A helical minibinder against a Micrococcaceae cupin protein

The surface covered by the binder consisted mostly of loops, where prolines, glycines, a histidine and a phenylalanine lay among acidic side chains. It belonged to a cupin domain-containing protein from Micrococcaceae. All structures and outcomes described here came from computed predictions, not from measurements.

Target sequence: MSEAVSTHLGASGASEFVQLHSGDEEWKPGFDPEFGIQVMNVHGDPSQPGIYVIRIKWPPNTMSRPHHHPEDRHCTVLSGTWHAGTGPEFDPSTSTALGPGSYMFHPGGAVHWDGSKDEEAVIEIIGYGPTGMFPVDPDCCEFARI

Starting binder sequence: MTIDELLDLYELYLEQGDKEAVQAIYHEIIEAAKAALAAGEVEGVVGFPDPQEVIQEVYRRRRRRRR

Co-folded model of the target and the binder:
């Protein structure tokens, strides 16, 4: 394991130039380990106030179930195909496919569900933290194999 | 205020589209949830504290009150 440890010391009150080179990503398990979703903090900390940038890598056939976030999110598809739907009904057959370079704006409070189908997908999200996930059905698992 | 009462405000501010109020109240909810976790018993999932579970339990209780 090498380590491209970013040196942007969470510089409380100080700004630094930050670069993440392709190939230096350090993925970590995220959310529910059973689903194999991985997360990487690119900039900031999504659990704290302030701008954050994260990337999420979704194994094939993995989607979130209907939920919202408190903050506006700016989402970009980095690789693979992202499959997105809106509203409180989870029906993967109705999703819209978005390829690399596609952008989605998710207003805070807007209910959506999305993820991967036949192939792994990676998205990058920019928002103002702290973030959270508010499932429509709090008794259901937040994710689904499809 | 209880987390339940703060969540009522959260929902109100979301409906009003008041983004600054949503961010402020949600931060307050998260801090209250972290404090509740620190003071209470931790459930079975290992790893970082998850204030989301406190919030989800409030919503589960609300659903149980429906007929």
């Amino acid at each position: 394991m090498s380590e491209a440890v970013s040196t942007h010391l969470g510089a409380s009150g100080a700004s630094e130039f930050v670069q993440l080179h392709s190939g230096d990503e350090e993925w970590k398990p995220g959310f529910d380990p059973e689903f194999g979703i991985q997360v990487m903090n690119v900039h900031g900390d999504p659990s704290q106030p302030g701008i954050y940038v994260i990337r999420i890598k979704w194994p094939p056939n993995t989607m979130s179930r209907p939920h919202h976030h408190p903050e506006d999110r700016h989402c970009t598809v980095l690789s693979g195909t992202w499959h997105a739907g809106t509203g409180p009904e989870f029906d993967p057959s109705t999703s819209t496919a978005l390829g690399p370079g596609s952008y989605m704006f998710h207003p805070g409070g807007a209910v959506h569900w999305d993820g991967s189908k036949d192939e792994e997908a990676v998205i990058e999200i920019i928002g103002y933290g702290p973030t959270g996930m508010f499932p429509v059905d709090p008794d259901c698992c937040e994710f689904a194999r499809i | 205020m209880t987390i339940d009462e703060l969540l009522d405000l959260y929902e109100l501010y979301l409906e009003q589209g008041d983004k600054e109020a949503v961010q402020a109240i949600y931060h307050e909810i998260i801090e209250a949830a972290k404090a509740a976790l620190a003071a209470g018993e931790v459930e079975g999932v290992v790893g970082f504290p998850d204030p989301q579970e406190v919030i989800q339990e409030v919503y589960r209780r609300r659903r149980r009150r429906r007929r």

The 67-residue binder used three helices. Y10 and L14 on helix 1 met target H68, helix 2 laid Y26 against target P70 and P130, and helix 3 followed the target loop from G132 to D139. Each design was made from the best one so far, called the incumbent, and compared with it. All substitutions were in the binder, and target residues are identified as such.

The predicted effect of L14→T and R63→E on binding was a large reduction. Threonine kept the leucine's contact with target G109 but no longer reached target H68. On helix 3, R63 had formed salt bridges with target D137 and D139, and glutamate replaced these with a probable repulsion. Either change could have been responsible, and neither was kept.

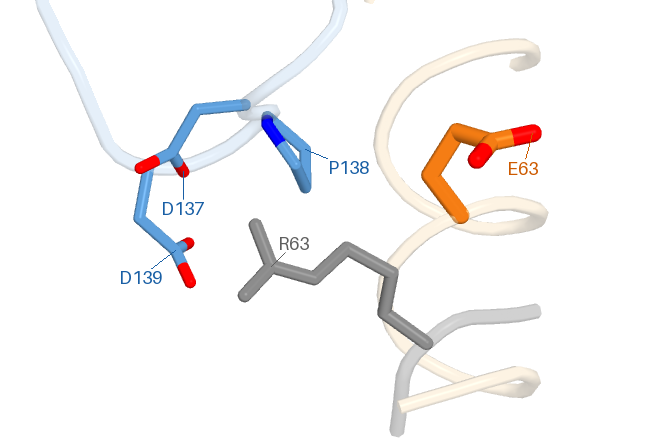
R63→E beside target D137, P138 and D139, with the old side chain gray, the new one orange and target residues blue. In every panel, a dashed line is a polar contact in that particular model; the text goes by what most predictions agree on, which may be fewer bonds.

Once L6→M and E43→D were made, the modelled interaction was strengthened. Position 6 in helix 1 and position 43 in a loop had no consistent contact with the target before or after, so the contacts did not explain the gain. This design became the incumbent.

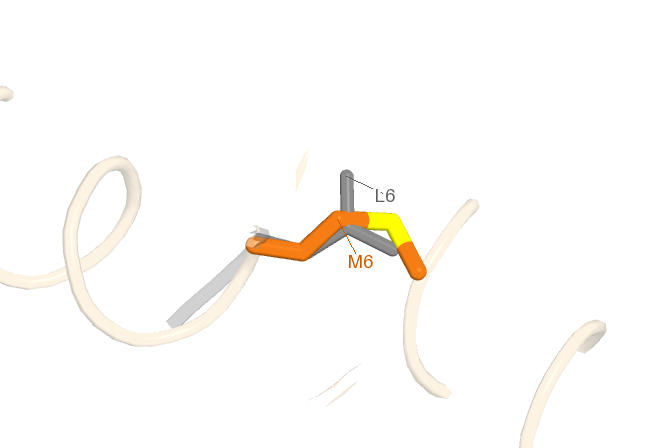
L6→M, with no target residue near enough to draw.

Edited by L14→F and Y59→F, the binder was expected to bind far less strongly. L14 had rested against target H68 and G109, and Y59 on helix 3 against target F134 and P138. The variant could not be placed reliably, so crowding by the new ring at position 14 remained only a possibility. The incumbent stood.

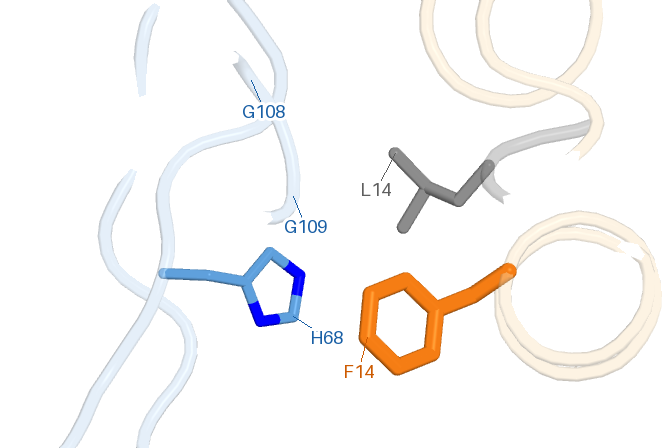
L14→F beside target H68, G108 and G109.

Applied to helix 2, Q23→M and H27→E were predicted to benefit binding. Methionine traded a hydrogen bond to the backbone of target Y128 for packing against target P70, E71 and P130, plausibly a good use of a flexible nonpolar chain between prolines. Glutamate kept the histidine's contacts with target P49 and P130. The gain came even though R63 lost its salt bridges, and both substitutions were carried forward.

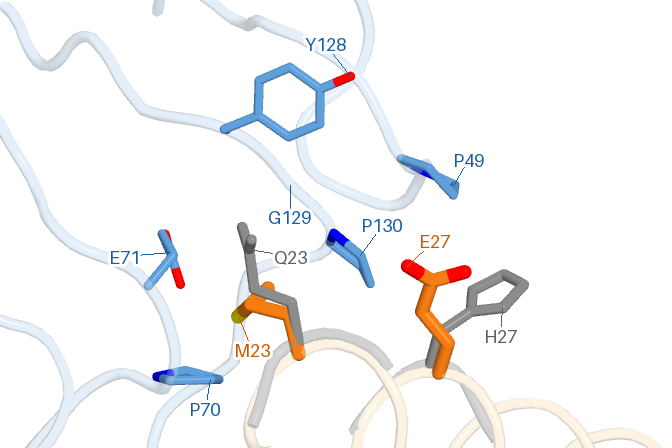
Q23→M and H27→E among target P49, P70, E71, Y128 and P130.

Against the incumbent, Y10→V with Q56→V lost heavily on predicted binding. Y10 had hydrogen-bonded to target H68 and packed against target H68, P70 and F134, while Q56 on helix 3 had bonded to target E142 and the target M133 backbone. Valine's short side chain could supply none of those hydrogen bonds. No dependable bound structure emerged, and the pair was dropped.

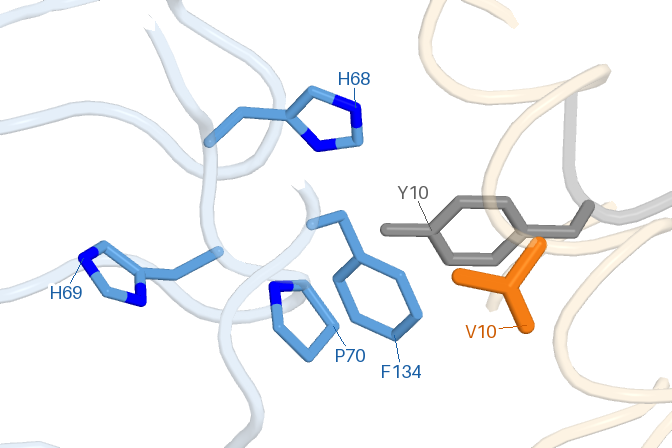
Y10→V beside target H68, P70 and F134.

Introducing M23→E and R60→Y sharply lowered the predicted affinity. Glutamate lost all of the methionine's packing, perhaps because its charge was unwelcome near target E71. On helix 3, tyrosine still touched target P135 and P138, but gave up arginine's hydrogen bonds to the target backbone at D137, P138 and C140. A salt bridge to target E142 also became a hydrogen bond. Neither substitution was retained.

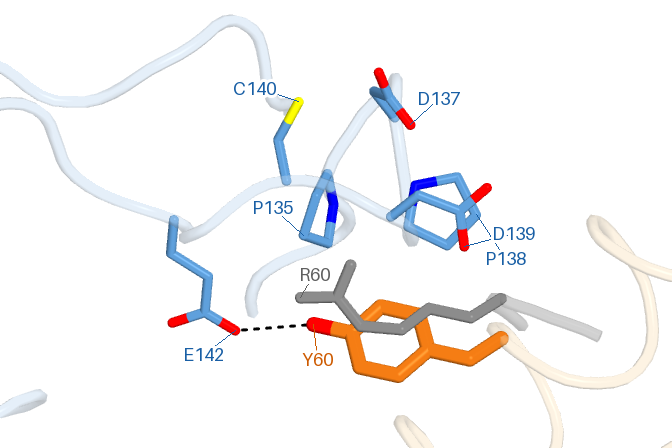
R60→Y beside target P135, D137, P138, C140 and E142.

The computed effect of I55→V and R63→L, both on helix 3, was an improvement. The smaller valine still met target F134. Leucine gave up arginine's contacts with target V136 but stayed against target P138, a reasonable partner for a nonpolar side chain. Binder Q52 also gained a hydrogen bond to the target S47 backbone. Neither substitution could be credited alone, and both entered the incumbent.

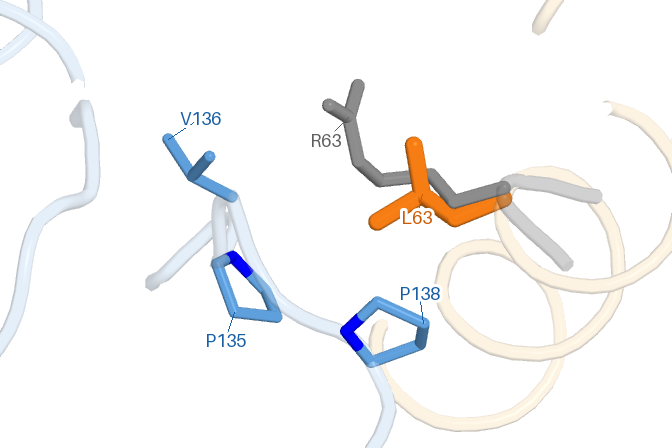
R63→L beside target P135, V136 and P138.

With Y26→S and Q56→W in place, the modelled interaction was severely undermined. Y26 had spanned target P70, P130, T131 and F134 and bonded to the target T131 backbone, whereas serine only grazed the two prolines. Tryptophan leaned on target E142 without either of glutamine's hydrogen bonds. Both losses probably mattered, and the design was discarded.

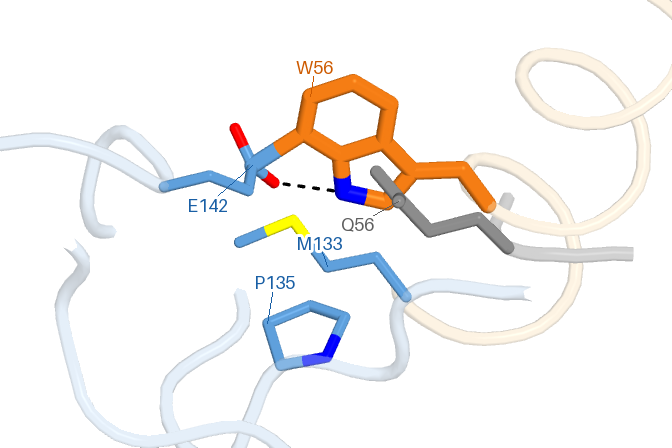
Q56→W beside target M133, P135 and E142.

Given Y10→V and R67→H, the binder was expected to bind much less strongly. Neither new residue held a contact. The tyrosine's hydrogen bond and ring packing disappeared, as did the terminal arginine's packing against target P138 and salt bridge to target D139. A second large loss involving Y10→V pointed toward the tyrosine, although neither design isolated it. The incumbent was unchanged.

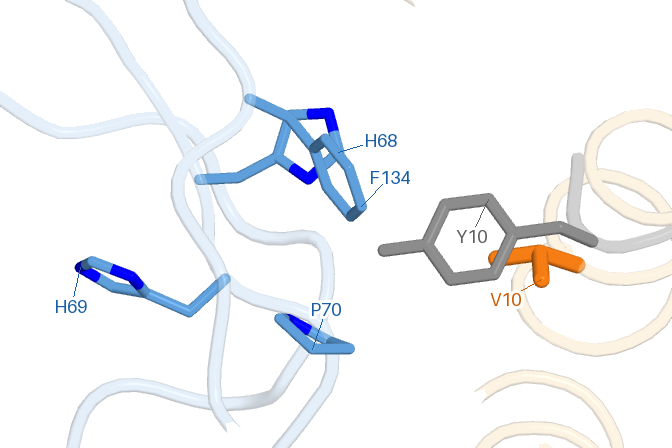
Y10→V with target H68, H69, P70 and F134.

Together, L14→N and R60→H were predicted to be detrimental. The polar asparagine left target H68 and merely brushed target G108 and G109, and binder Y10 also lost hold of that histidine. H60, like the tyrosine before it, kept the proline contacts without the backbone hydrogen bonds, suggesting that arginine's reach and multiple donors mattered. Both were set aside.

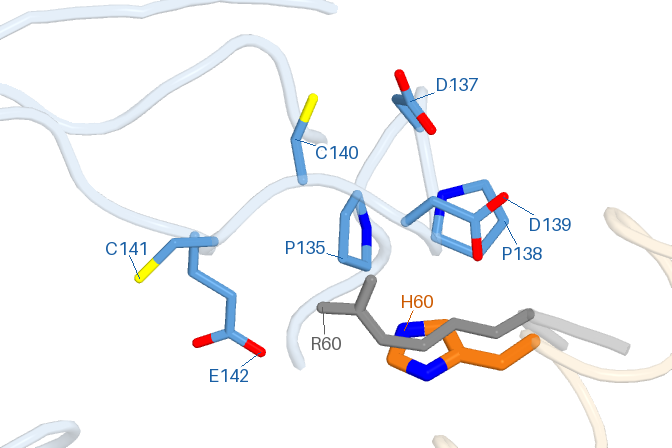
R60→H beside target P135, D137, P138 and C140.

Against the incumbent, M23→Q with E27→H roughly tied on predicted binding. These restored the starting residues: glutamine regained its bond to the target Y128 backbone, and histidine lay against target P49 and P130. The earlier advantage of methionine and glutamate may therefore have depended on the rest of the binder. The incumbent kept M23 and E27.

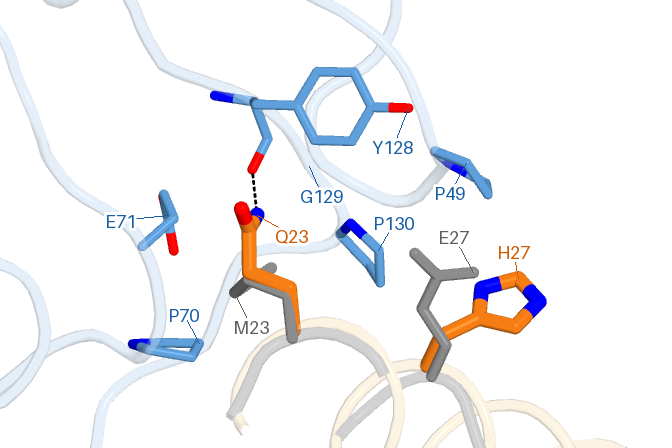
M23→Q and E27→H among target P49, P70, E71, Y128 and P130.

Introducing K19→V and L63→F lowered the computed affinity. K19 on helix 2 had formed a salt bridge with target D72, and valine made no contact in its place. Phenylalanine spread across target D137, P138 and D139, but this wider contact either suited the acidic loop poorly or failed to repay the lost charge pair. The design was not adopted.

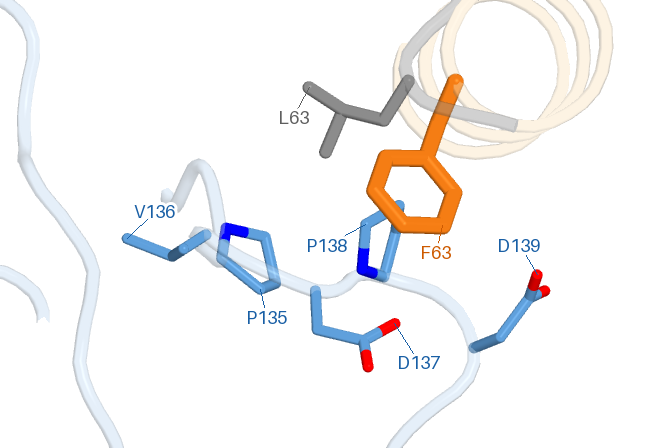
L63→F beside target D137, P138 and D139.

The predicted effect of E57→Q and L63→R was neutral. Position 57 on helix 3 stayed out of the interface, while arginine recovered its packing and backbone hydrogen bond at target V136. Position 63 thus seemed to accept either leucine or arginine against target P138. The incumbent remained.

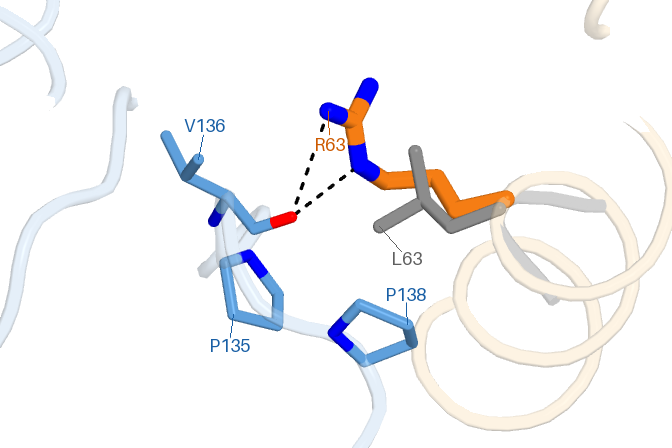
L63→R beside target P135, V136 and P138.

Once Q52→R and V55→Y were made, modelled binding was preserved. Arginine exchanged hydrogen bonds to the target backbone at S47 and T131 for contact with target F31 and a salt bridge to target E142. Tyrosine stayed on target F134 and bonded to the target M133 backbone, while binder Q56 lost its bond to target E142. Gains and losses apparently balanced, and the pair was not kept.

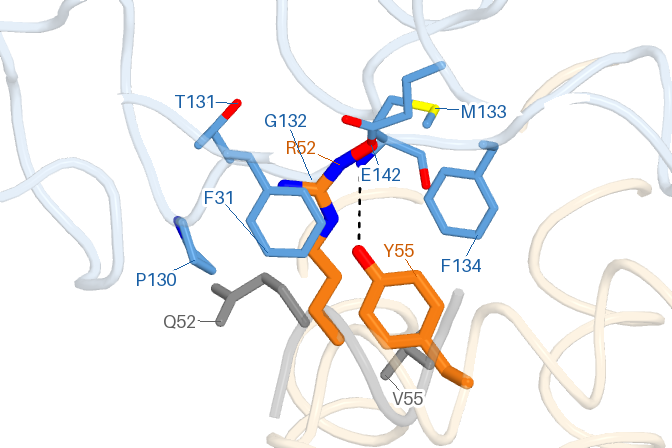
Q52→R and V55→Y among target F31, T131, M133, F134 and E142.

Carrying K19→R and Q56→R, the binder was expected to bind about as strongly. R19 maintained the salt bridge to target D72, suggesting that either positive residue would serve. R56 lost glutamine's bond to the target M133 backbone but paired with target E142 and still touched target P135. The incumbent was retained.

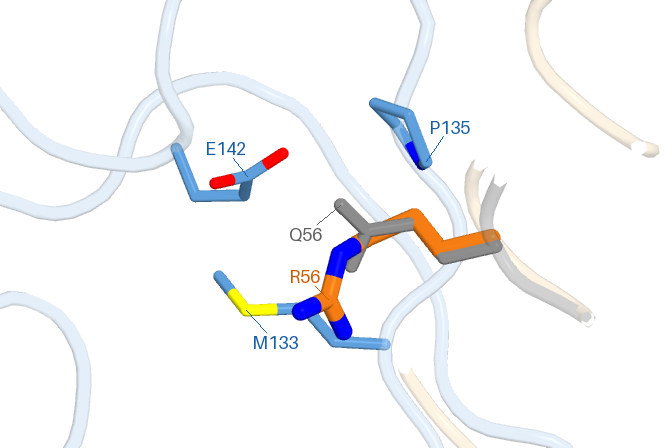
Q56→R beside target M133, P135 and E142.

Applied together, Y10→F and V55→R were predicted to be highly detrimental. Phenylalanine lacked the hydroxyl with which tyrosine could bond to target H68, and arginine brought a charge to a position that had packed against target F134. With no trustworthy model of the complex, both explanations stayed tentative. The design was rejected.

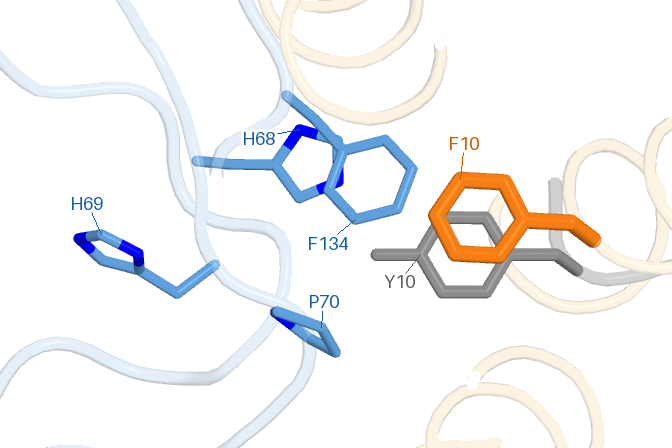
Y10→F near target H68, P70 and F134, with the variant laid onto the incumbent's pose.

Against the incumbent, K19→I with L63→W lost by a wide margin on predicted binding. Isoleucine could not replace lysine's salt bridge to target D72, and tryptophan may have been too bulky for leucine's place against target P138. The variant's position on the target was too uncertain to confirm either idea, and the incumbent stood.

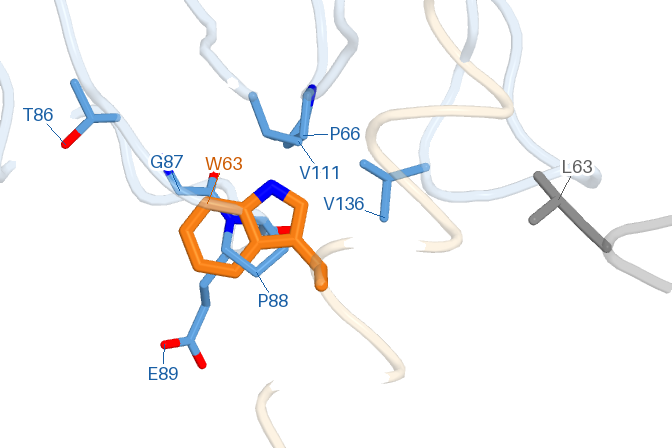
L63→W near target P66, P88, V111 and V136, with the variant laid onto the incumbent's pose.

The best design therefore carried L6→M, Q23→M, H27→E, E43→D, I55→V and R63→L. It was predicted to bind far better than the starting binder, and its interface was modelled with confidence.

Final binder sequence: MTIDEMLDLYELYLEQGDKEAVMAIYEEIIEAAKAALAAGEVDGVVGFPDPQEVVQEVYRRRLRRRR

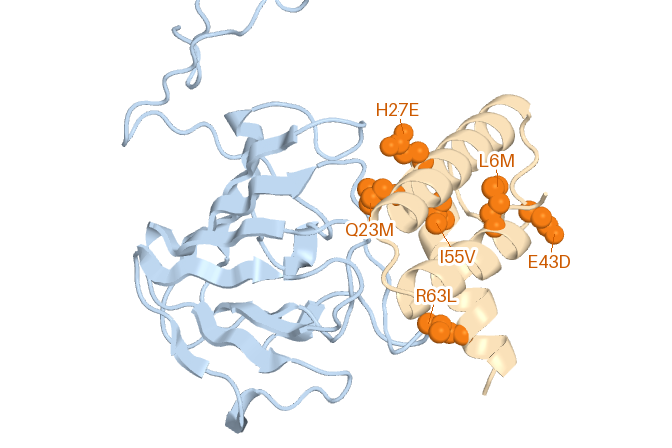
The whole final complex, with the target pale blue, the binder pale orange and side chains that differ from the start as orange spheres.

Taken together, the predictions favored tyrosines at binder positions 10 and 26, each combining a hydrogen bond with ring packing against target P70 and F134. They also favored leucine at 14 beside target H68, a positive residue at 19 facing target D72, and arginine at 60 to bond with the backbone around target P138. Position 56 suited a hydrogen-bond donor such as glutamine or arginine near target E142, while R64 and R67 paired with target D139. Because substitutions came in pairs, these individual preferences remained inferences.

There appeared to be more freedom elsewhere: methionine or glutamine at 23, glutamate or histidine at 27, glutamine or arginine at 52, an uncharged packing residue at 55, and leucine or arginine at 63. The predictions argued against shrinking the tyrosines at 10 and 26, replacing L14 or R60, removing the charge at 19, placing glutamate at 23 or 63 near the target's acidic residues, and putting a large aromatic ring at 63.